Reshaping a minibinder against a cupin

A tryptophan sits on a strand of the target, a cupin from a Poribacteria bacterium, within the patch that a 94-residue minibinder is modelled to cover. Every structure and binding effect described here comes from computation, and none from a laboratory measurement.

Target sequence: MNHVSRSNVEWRGYTSPKGGFEAAGMDYARPMKARESGHPFEVIFLRIPPGQRPWPYHSHAAQWEFYYVMEGSGEMRLEDGPVAIEKGDAMMCPPDEAHQLHNTGEDDLVVQIIADNPPADYCNYPDSGKWAAAGKVFRMQETVYYDGEE

Starting binder: GEDVSFVIVVENMDGNEPYSGEDILEDEDLRDVLMQLFSYMMEKERLREELKENGPDPELEKQLEQVKAELMELMAEFNVLMEEFEEEMEEAQQ

The two are predicted to dock like this:
């Protein structure tokens, strides 16, 4: 299938368990089976309610992400601090550059996201010291001889 | 302190897998590649911070690119090992 009608693609909402992350996504690539065909990129639309963040601050080891602001305003948190974004703005997030969308505005923030599909990748989450790949979450836990014994 | 040790903690994002993160760590090949991944990830971040603090340095940039290349080779190996592990775990559950 090489065509999908807008009427056949729905916003799919999610909220993290503690409510710290919330958004709705609209993935046009899924109806066209692009993932199963090994296609080179994904196209997603993301809608973020006022005050919310869609996911944690993160970087990819290999994936490139392009963002275009369709509606609303907010911030993109970057390593050097937040950058204000508004309708018509674009952002390119290269590998290893950590980023996070934050709707600091009063209306929904709607962005288009185009990301490539590298053959190998992982995510790093600097706020928590975790990383992820292959549907798994990993962390290194510090331990010392007497910890938990006293 | 300097004398601390680390252990790897692994959790599935999806709760329907027929195995645990501890099962993954019991596979010697997966454990070995995960330890190497961690080591290179720490070195990558160390080099990135040093470049950020000290500005451009061709030798550090070369080292960083070498570490990144090694990480991508290890990630490719990890993906193969995980696919094989998952197939074995699913067959064992049948």
């Amino acid at each position: 299938m090489n065509h999908v009608s807008r009427s056949n693609v729905e916003w799919r909402g999610y909220t993290s368990p503690k409510g710290g992350f919330e958004a709705a996504g609209m993935d046009y690539a899924r109806p066209m089976k692009a993932r199963e065909s090994g296609h080179p990129f994904e196209v997603i639309f993301l809608r973020i309610p006022p005050g919310q963040r869609p996911w944690p601050y993160h970087s990819h080891a290999a994936q490139w992400e392009f963002y275009y602001v369709m509606e609303g305003s907010g911030e993109m948190r970057l390593e050097d601090g937040p950058v204000a974004i508004e309708k018509g703005d674009a952002m390119m997030c290269p590998p290893d550059e950590a980023h996070q969308l934050h709707n600091t505005g009063e209306d929904d923030l709607v962005v288009q996201i185009i990301a490539d599909n590298p053959p190998a990748d992982y995510c790093n989450y600097p706020d928590s010291g975790k990383w992820a790949a292959a549907g798994k979450v990993f962390r290194m836990q510090e331990t010392v001889y007497y910890d938990g014994e006293e | 302190g300097e004398d601390v040790s680390f252990v790897i903690v692994v959790e599935n994002m999806d709760g329907n897998e027929p195995y645990s993160g501890e099962d993954i760590l019991e596979d010697e090949d997966l454990r070995d590649v995960l330890m190497q991944l961690f080591s290179y990830m720490m070195e990558k971040e160390r080099l990135r911070e040093e470049l950020k603090e000290n500005g451009p340095d061709p030798e550090l940039e070369k080292q960083l690119e070498q570490v990144k290349a090694e990480l991508m080779e290890l990630m490719a190996e990890f993906n193969v090992l995980m696919e094989e592990f998952e197939e074995e775990m699913e067959e064992a559950q049948q």

The binder's first strand pairs, backbone to backbone, with the target from Val137 to Thr143. Its second and third helices cover the target's Trp131, Tyr122 and Phe138 and bring basic side chains to Asp96. Each variant is compared with the parent, meaning the best design so far. Swaps are always in the binder. Residues numbered above 94 belong to the target, and lower numbers belong to the binder unless labelled otherwise.

1. Val9→Ile, Met41→Tyr, Lys44→Gln and Lys52→Met together seem to hurt predicted binding severely. The complex cannot be modelled with confidence, so there are no new contacts to read. In the parent, Met41 lies against Tyr122 and Trp131, while the two lysines form salt bridges with the target's Asp96 and Asp80. Removing those charges while crowding the aromatic patch plausibly matters more than lengthening Val9.

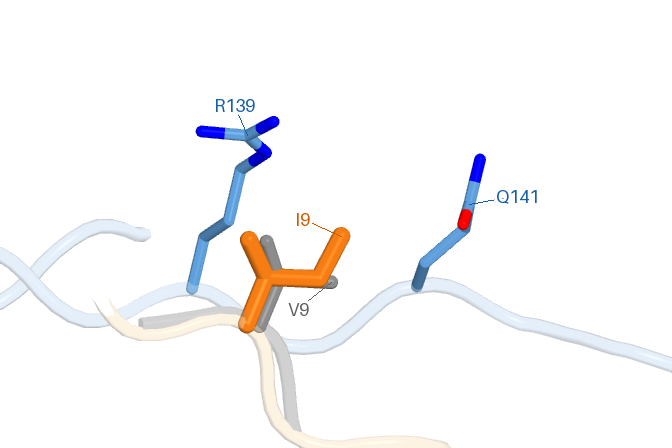
Val9→Ile beside target Arg139 and Gln141, with the old side chain gray, the new one orange and the target's residues blue. Here and below, any dashes link polar atoms that lie close in one sampled model; some don't hold up in repeat predictions, and the text doesn't count them.

2. With Glu11→Ala, Glu70→Ile and Asn79→Ser, predicted affinity is lower than the parent's. Ala11 keeps the backbone hydrogen bond to Val137 but gives up the salt bridge to Arg139, and Val9 also loses its packing against that arginine. Leaving Arg139 less engaged is a possible cause, since positions 70 and 79, on the third helix, had little or no target contact to lose.

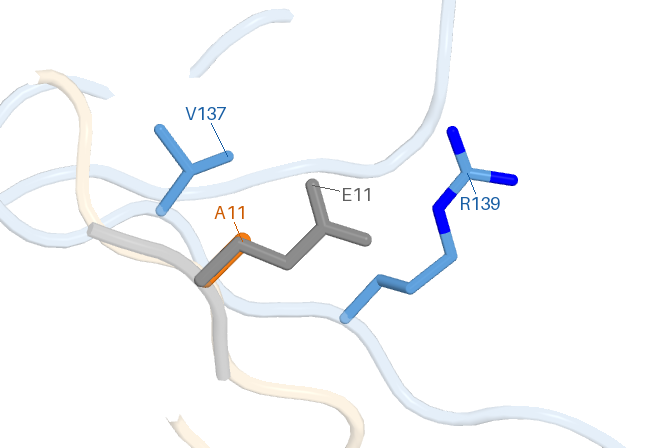
Glu11→Ala with target Val137 and Arg139.

3. In the modelled complex, Phe6→Tyr, Leu34→Ile and Ala76→Leu enhance affinity. On the strand, Tyr6 still rests against Met140 and Glu142 and adds a hydrogen bond to the latter. Leu76 reaches Pro119 and Ala120, a loop that alanine only brushed. Ile34 keeps Phe138 but lets go of Trp131, which Phe38 now contacts. The added hydroxyl and the fuller cover of the loop may both contribute. This variant becomes the parent.

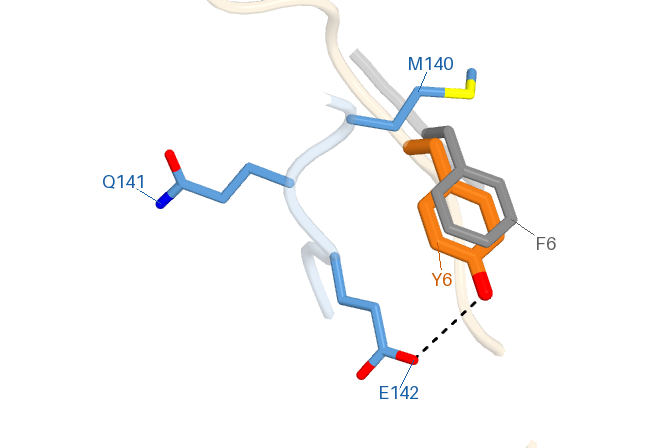
Phe6→Tyr with target Met140, Gln141 and Glu142.

4. If the binder is given Gly1→Tyr, Glu11→Arg, Tyr19→Phe and Lys52→Met, it is expected to bind worse. Arg11 replaces the salt bridge partner of Arg139 with a like charge. Phe19 still lies against Lys136 but lacks the hydroxyl to hydrogen-bond with it. Positions 1 and 52 hardly engage the target before or after, so the lost polar contacts are the likelier explanation.

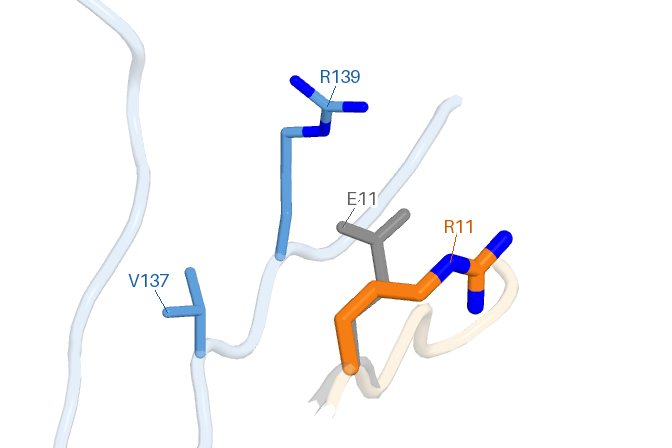
Glu11→Arg with target Val137 and Arg139.

5. Val9→Asp, Glu11→Phe, Leu76→Phe and Glu86→Tyr, taken together, seem not to matter for predicted binding. Asp9 loses valine's packing against Arg139 and Gln141, while Phe11 trades the salt bridge for packing against Val137 and Arg139. Tyr86 likewise exchanges a salt bridge with Lys136 for packing, and hydrogen-bonds to the backbone of Ala134. Phe76 covers the same loop as leucine. Gains and losses may cancel, and the parent stays.

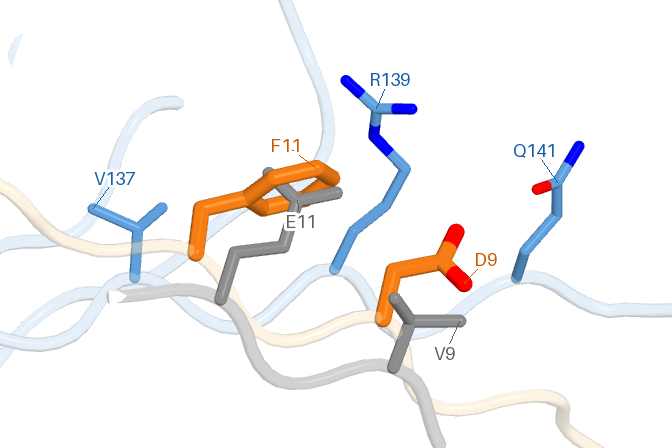
Val9→Asp and Glu11→Phe with target Val137, Arg139 and Gln141.

6. The variant carrying Ser5→Asn, Val9→Tyr and Ile24→Val has about the same predicted affinity as the parent. Asn5 adds a hydrogen bond with Thr143, Tyr9 gains one with Gln141 but gives up packing against Arg139, and Val24 still meets Lys136. Elsewhere, Phe38 draws away from Trp131, Phe138 and Arg139, perhaps offsetting the new bonds. The parent is unchanged.

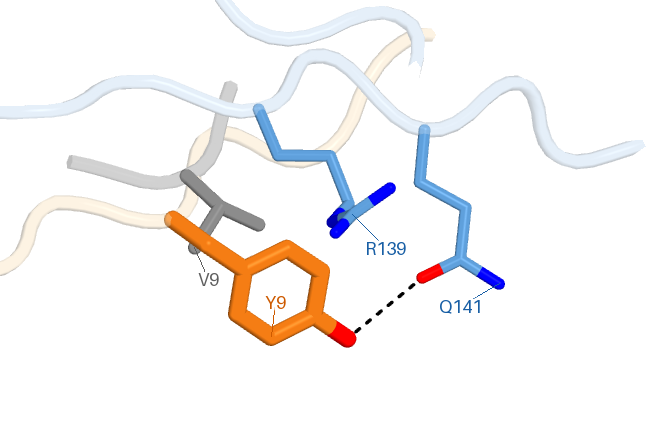
Val9→Tyr with target Arg139 and Gln141.

7. For the modelled complex, Val7→Thr, Val9→Tyr, Phe38→Tyr and Glu86→Asp amount to an affinity-enhancing change. Here Tyr9 both lies against Arg139 and hydrogen-bonds to Gln141, a double role that suits a ring tipped with a hydroxyl. Thr7 preserves the strand pairing, and Ile8 and Ile34 pick up Met140 and Trp131, respectively. These gains apparently outweigh the losses: Tyr38 contacts only Met140, Asp86 no longer reaches Lys136, and Glu11 loses its salt bridge. No single swap can be credited, and all four pass into the new parent.

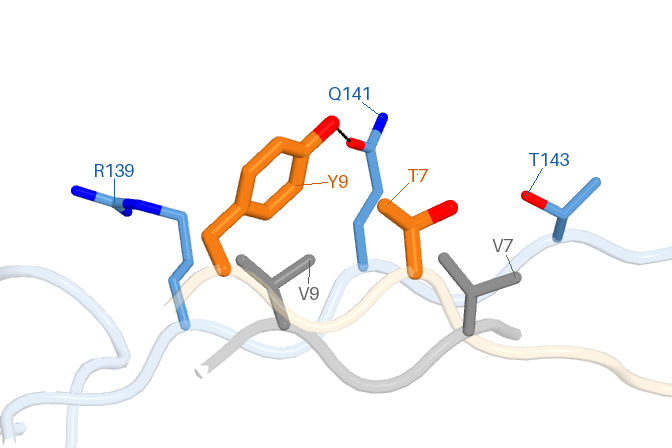
Val9→Tyr and Val7→Thr with target Arg139, Gln141 and Thr143.

8. Given Tyr6→Asn, Thr7→Asn, Met13→Asn and Ile24→Val, the binder is predicted to bind far worse. Met13, in the loop after the strand, had made a backbone hydrogen bond to Gly135 and nestled against Gly135, Lys136 and Val137. Asn13 does none of this, Val24 loses Lys136 and Phe138, and Asn12 loses its hydrogen bond to Lys136. Since positions 6 and 7 keep their contacts, the damage probably lies around Lys136.

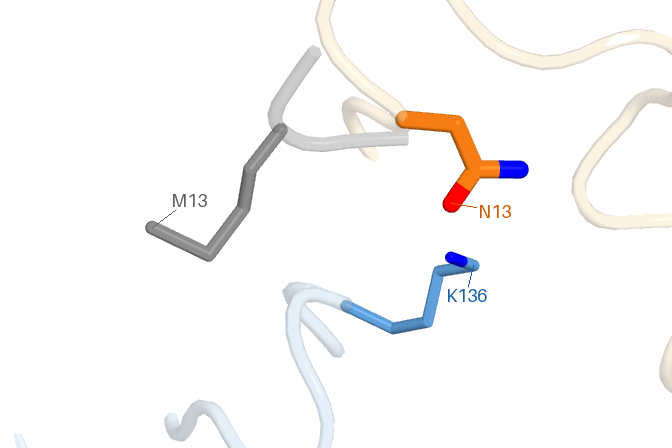
Met13→Asn near target Lys136, with the old binder laid onto the new pose.

9. Tyr9→Val, Met13→Gly and Asn79→Glu appear to hurt predicted binding badly. Gly13 has no side chain to bury, and even its backbone bond to Gly135 disappears, along with the hold of Asn12 on Lys136. Val9 cannot make tyrosine's hydrogen bond to Gln141, and Glu79 gains only a contact with Ala134. This again suggests that a substantial nonpolar side chain at position 13 pins down the end of the strand.

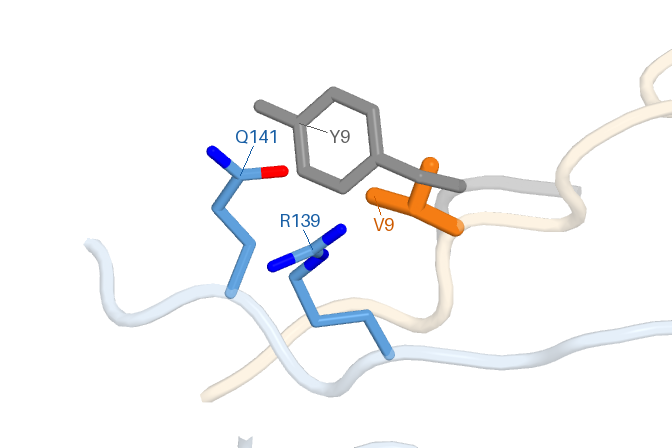
Tyr9→Val with target Arg139 and Gln141.

10. With Glu2→Ile, Leu37→Lys, Lys44→Arg and Leu71→Tyr, computed affinity is much lower than the parent's. Arg44 keeps the salt bridge to Asp96 but loses the hydrogen bond to Tyr122, and Met41 slips off that ring too. Lys37 hydrogen-bonds to Asn124, yet brings a charge against Tyr122 and Trp131, where shedding water may be costly. Ile2 gains contacts and Tyr71 still meets Tyr122, so extra contacts alone are a poor guide.

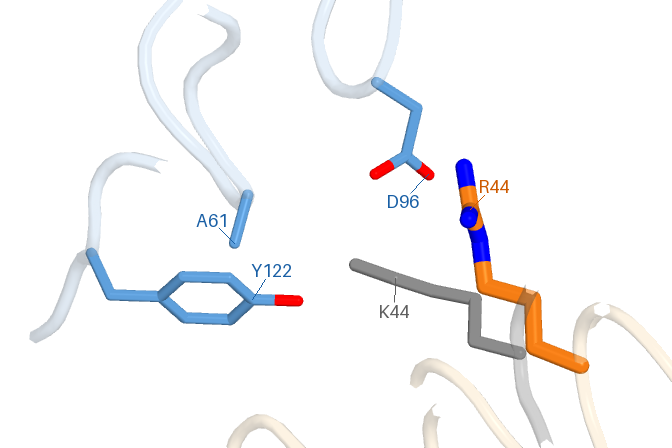
Lys44→Arg with target Ala61, Asp96 and Tyr122.

11. In the modelled complex, Tyr38→Met, Met41→Tyr and Lys44→Trp, all on the second helix, sharply reduce affinity. Trp44 still touches Asp96, but lysine's salt bridge and its hydrogen bond to Tyr122 are gone. Tyr41 leaves Trp131 and hydrogen-bonds to Asn124. Met38 does pick up Trp131, but this seemingly cannot repay the lost charge pair and the rearranged packing.

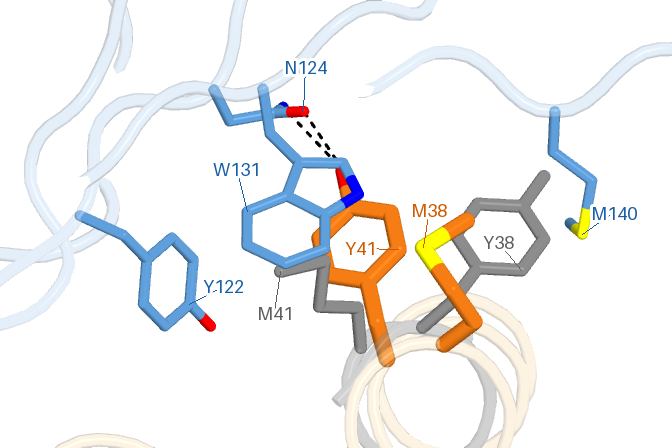
Met41→Tyr and Tyr38→Met with target Tyr122, Asn124, Trp131 and Met140.

12. If the binder receives Tyr9→Trp, Ile24→Gln, Met41→Leu and Phe78→Val, it is expected to bind much worse. Trp9 reproduces tyrosine's contacts, which points toward the other swaps. Gln24 leaves Lys136 and Phe138, Leu41 reaches Tyr122 but not Trp131, and Val78 only grazes Ala134 where phenylalanine covered Ala133, Ala134 and Phe138. Thinner cover over the target's nonpolar surface is the likely cost.

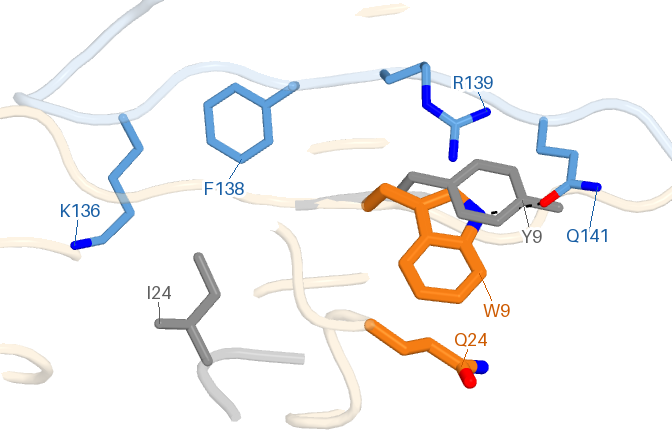
Tyr9→Trp and Ile24→Gln with target Lys136, Phe138, Arg139 and Gln141.

13. Glu11→Ala, Glu17→Arg, Met41→Glu and Lys44→Leu seem to weaken predicted binding greatly. Ala11 keeps its backbone bond, but the other changes in charge look ill-suited to their surroundings. Arg17 sits near the positive Lys136, and Leu44 abandons Asp96. Glu41 hydrogen-bonds to Tyr122 and Asn124, yet loses Trp131 and puts a carboxylate where methionine offered a nonpolar surface.

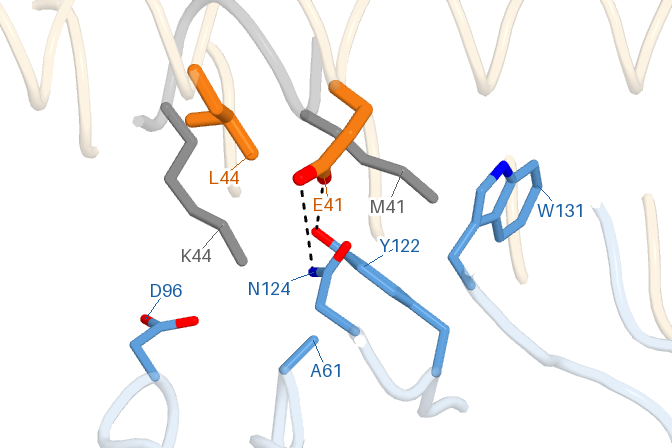
Met41→Glu and Lys44→Leu with target Ala61, Asp96, Tyr122, Asn124 and Trp131.

14. For the variant with Glu2→Gln, Val4→Ser, Ile34→Val and Leu76→Glu, predicted affinity is about level with the parent's. Val34 still reaches Trp131 and Phe138, and Ser4 adds a hydrogen bond to Glu142. Gln2 only skims Val144, and Glu76 largely withdraws from Pro119 and Ala120. Either those contacts are worth little or the new bond compensates. The parent is kept.

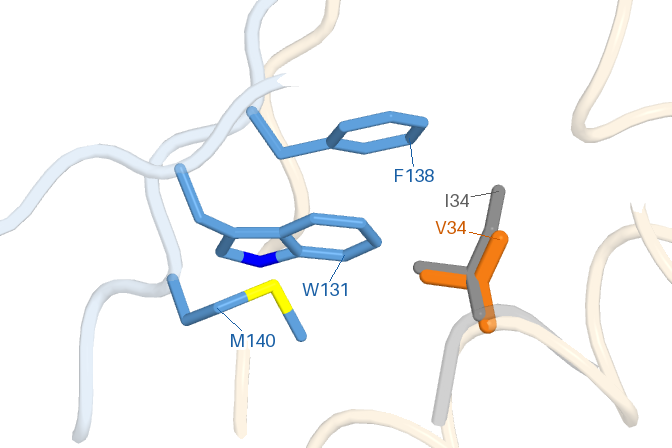
Ile34→Val with target Trp131, Phe138 and Met140.

15. For the modelled complex, Tyr9→His, Asn12→Pro, Met13→Leu and Met75→Val are an affinity-reducing combination. Leu13 retains all of methionine's contacts, so the cause probably lies elsewhere. His9 keeps the bond to Gln141 but stops packing against Arg139, and Pro12 loses the hydrogen bond to Lys136. The shorter Val75 holds Ala120 and Tyr122 but falls short of the target's Ala61 and Asp121.

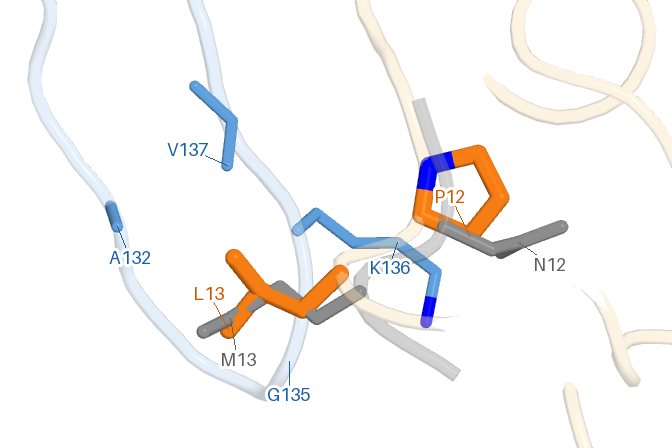
Met13→Leu and Asn12→Pro with target Ala132, Gly135, Lys136 and Val137.

16. Given Ile34→Phe, Tyr38→Phe and Phe78→His, the binder is predicted to bind far more weakly. Phe38 meets Met140 just as tyrosine did. Phe34 and His78 both keep Phe138, but the first loses Trp131 and the second loses Ala133 and Ala134. The more polar histidine may suit this nonpolar patch poorly, and a ring at position 34 may fit awkwardly where branched side chains sit well.

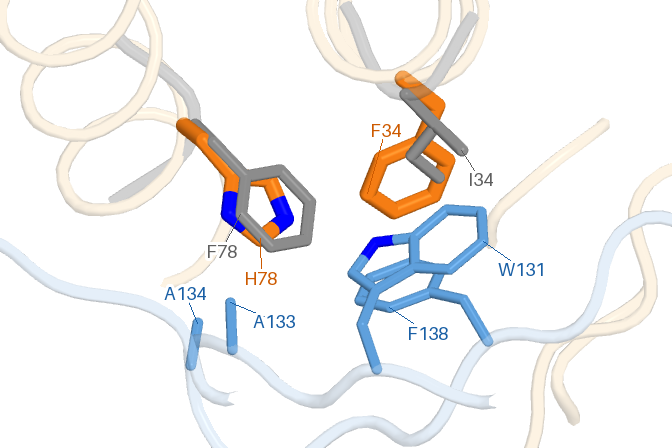
Phe78→His and Ile34→Phe with target Trp131, Ala133, Ala134 and Phe138.

17. Ser5→Thr, Thr7→Ile, Ile24→Met and Leu71→Met seem to hurt predicted binding. All four positions keep their partners, and Thr5 and Ile7 even add packing against Thr143. The one visible loss is between Leu37 and Trp131, so the contacts do not readily explain this result.

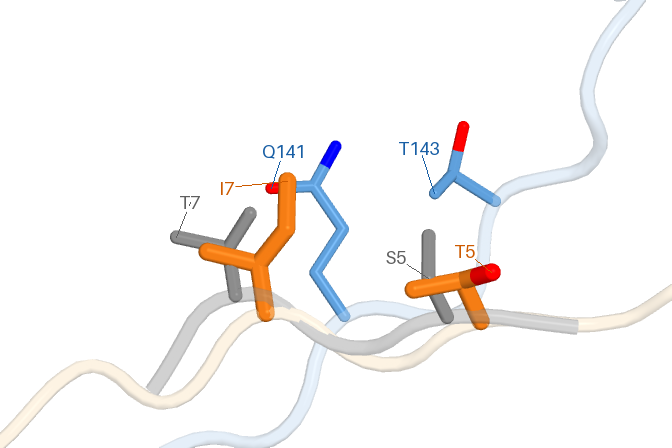
Thr7→Ile and Ser5→Thr with target Gln141 and Thr143.

18. With Tyr6→Asn, Glu11→Ala and Met72→Phe, computed affinity is lower than the parent's. Asn6 touches Met140 instead of Glu142, Ala11 keeps its backbone bond, and Phe72 covers Pro119 and Ala120 as methionine did. Tyr9 also stops packing against Arg139. Poorer side-chain contact along the strand may be responsible, though the evidence is thin.

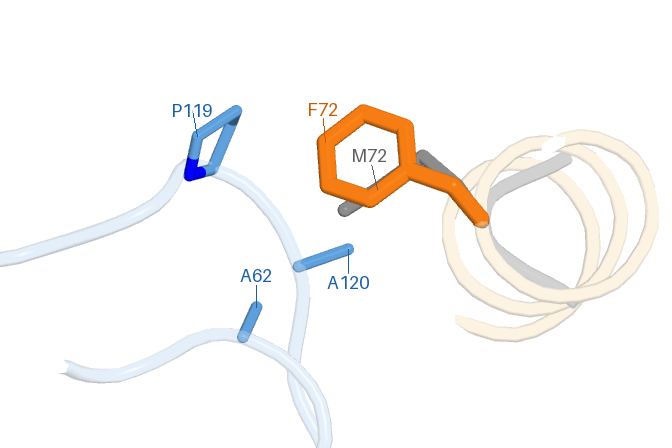
Met72→Phe with target Ala62, Pro119 and Ala120.

The best design overall is variant 7, which has a confidently modelled interface and is predicted to bind better than the starting binder. It carries Phe6→Tyr, Leu34→Ile and Ala76→Leu from variant 3, together with Val7→Thr, Val9→Tyr, Phe38→Tyr and Glu86→Asp.

Final binder: GEDVSYTIYVENMDGNEPYSGEDILEDEDLRDVIMQLYSYMMEKERLREELKENGPDPELEKQLEQVKAELMELMLEFNVLMEEFDEEMEEAQQ

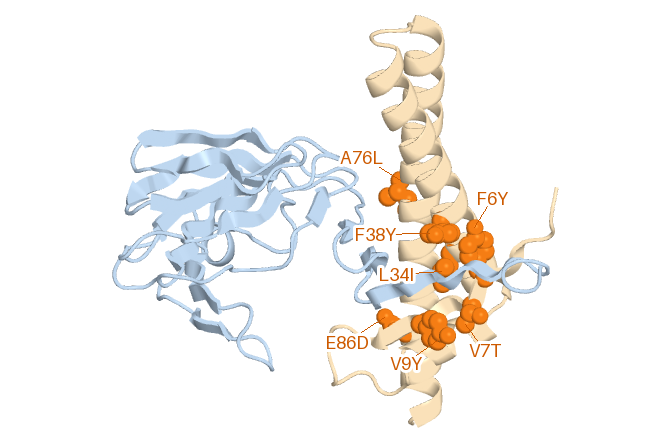
The whole final complex, with the target pale blue, the binder pale orange and the side chains that differ from the start as orange spheres.

Because the swaps always come in groups, what this target wants at any one position is an inference. The predictions favor a binder strand whose positions 5, 7, 9 and 11 pair with the target's backbone from Thr143 to Val137. That pairing survives many side chains, and tyrosine fits well at position 6, beside Glu142, and at position 9, where it can engage both Arg139 and Gln141. Around Lys136, the predictions favor hydrogen bonds from Asn12 and Tyr19, isoleucine at 24 and a sizeable nonpolar residue at 13, where methionine and leucine hold contacts that asparagine and glycine lose.

On the helices, the predictions favor nonpolar cover for Tyr122, Trp131 and Phe138: isoleucine or valine at 34, leucine at 37, methionine at 41 and 75, and phenylalanine at 78. Beside this patch, Lys44 links Asp96 and Tyr122, while Arg48 pairs with the target's Glu79 and Lys68 with Asp96. Positions 2, 4, 76 and 86 appear more forgiving. Every variant that replaces Met41, Lys44 or Phe78 is predicted to bind far worse, so the favored design keeps those three and avoids new charges against the aromatic patch or positive side chains next to Lys136 and Arg139.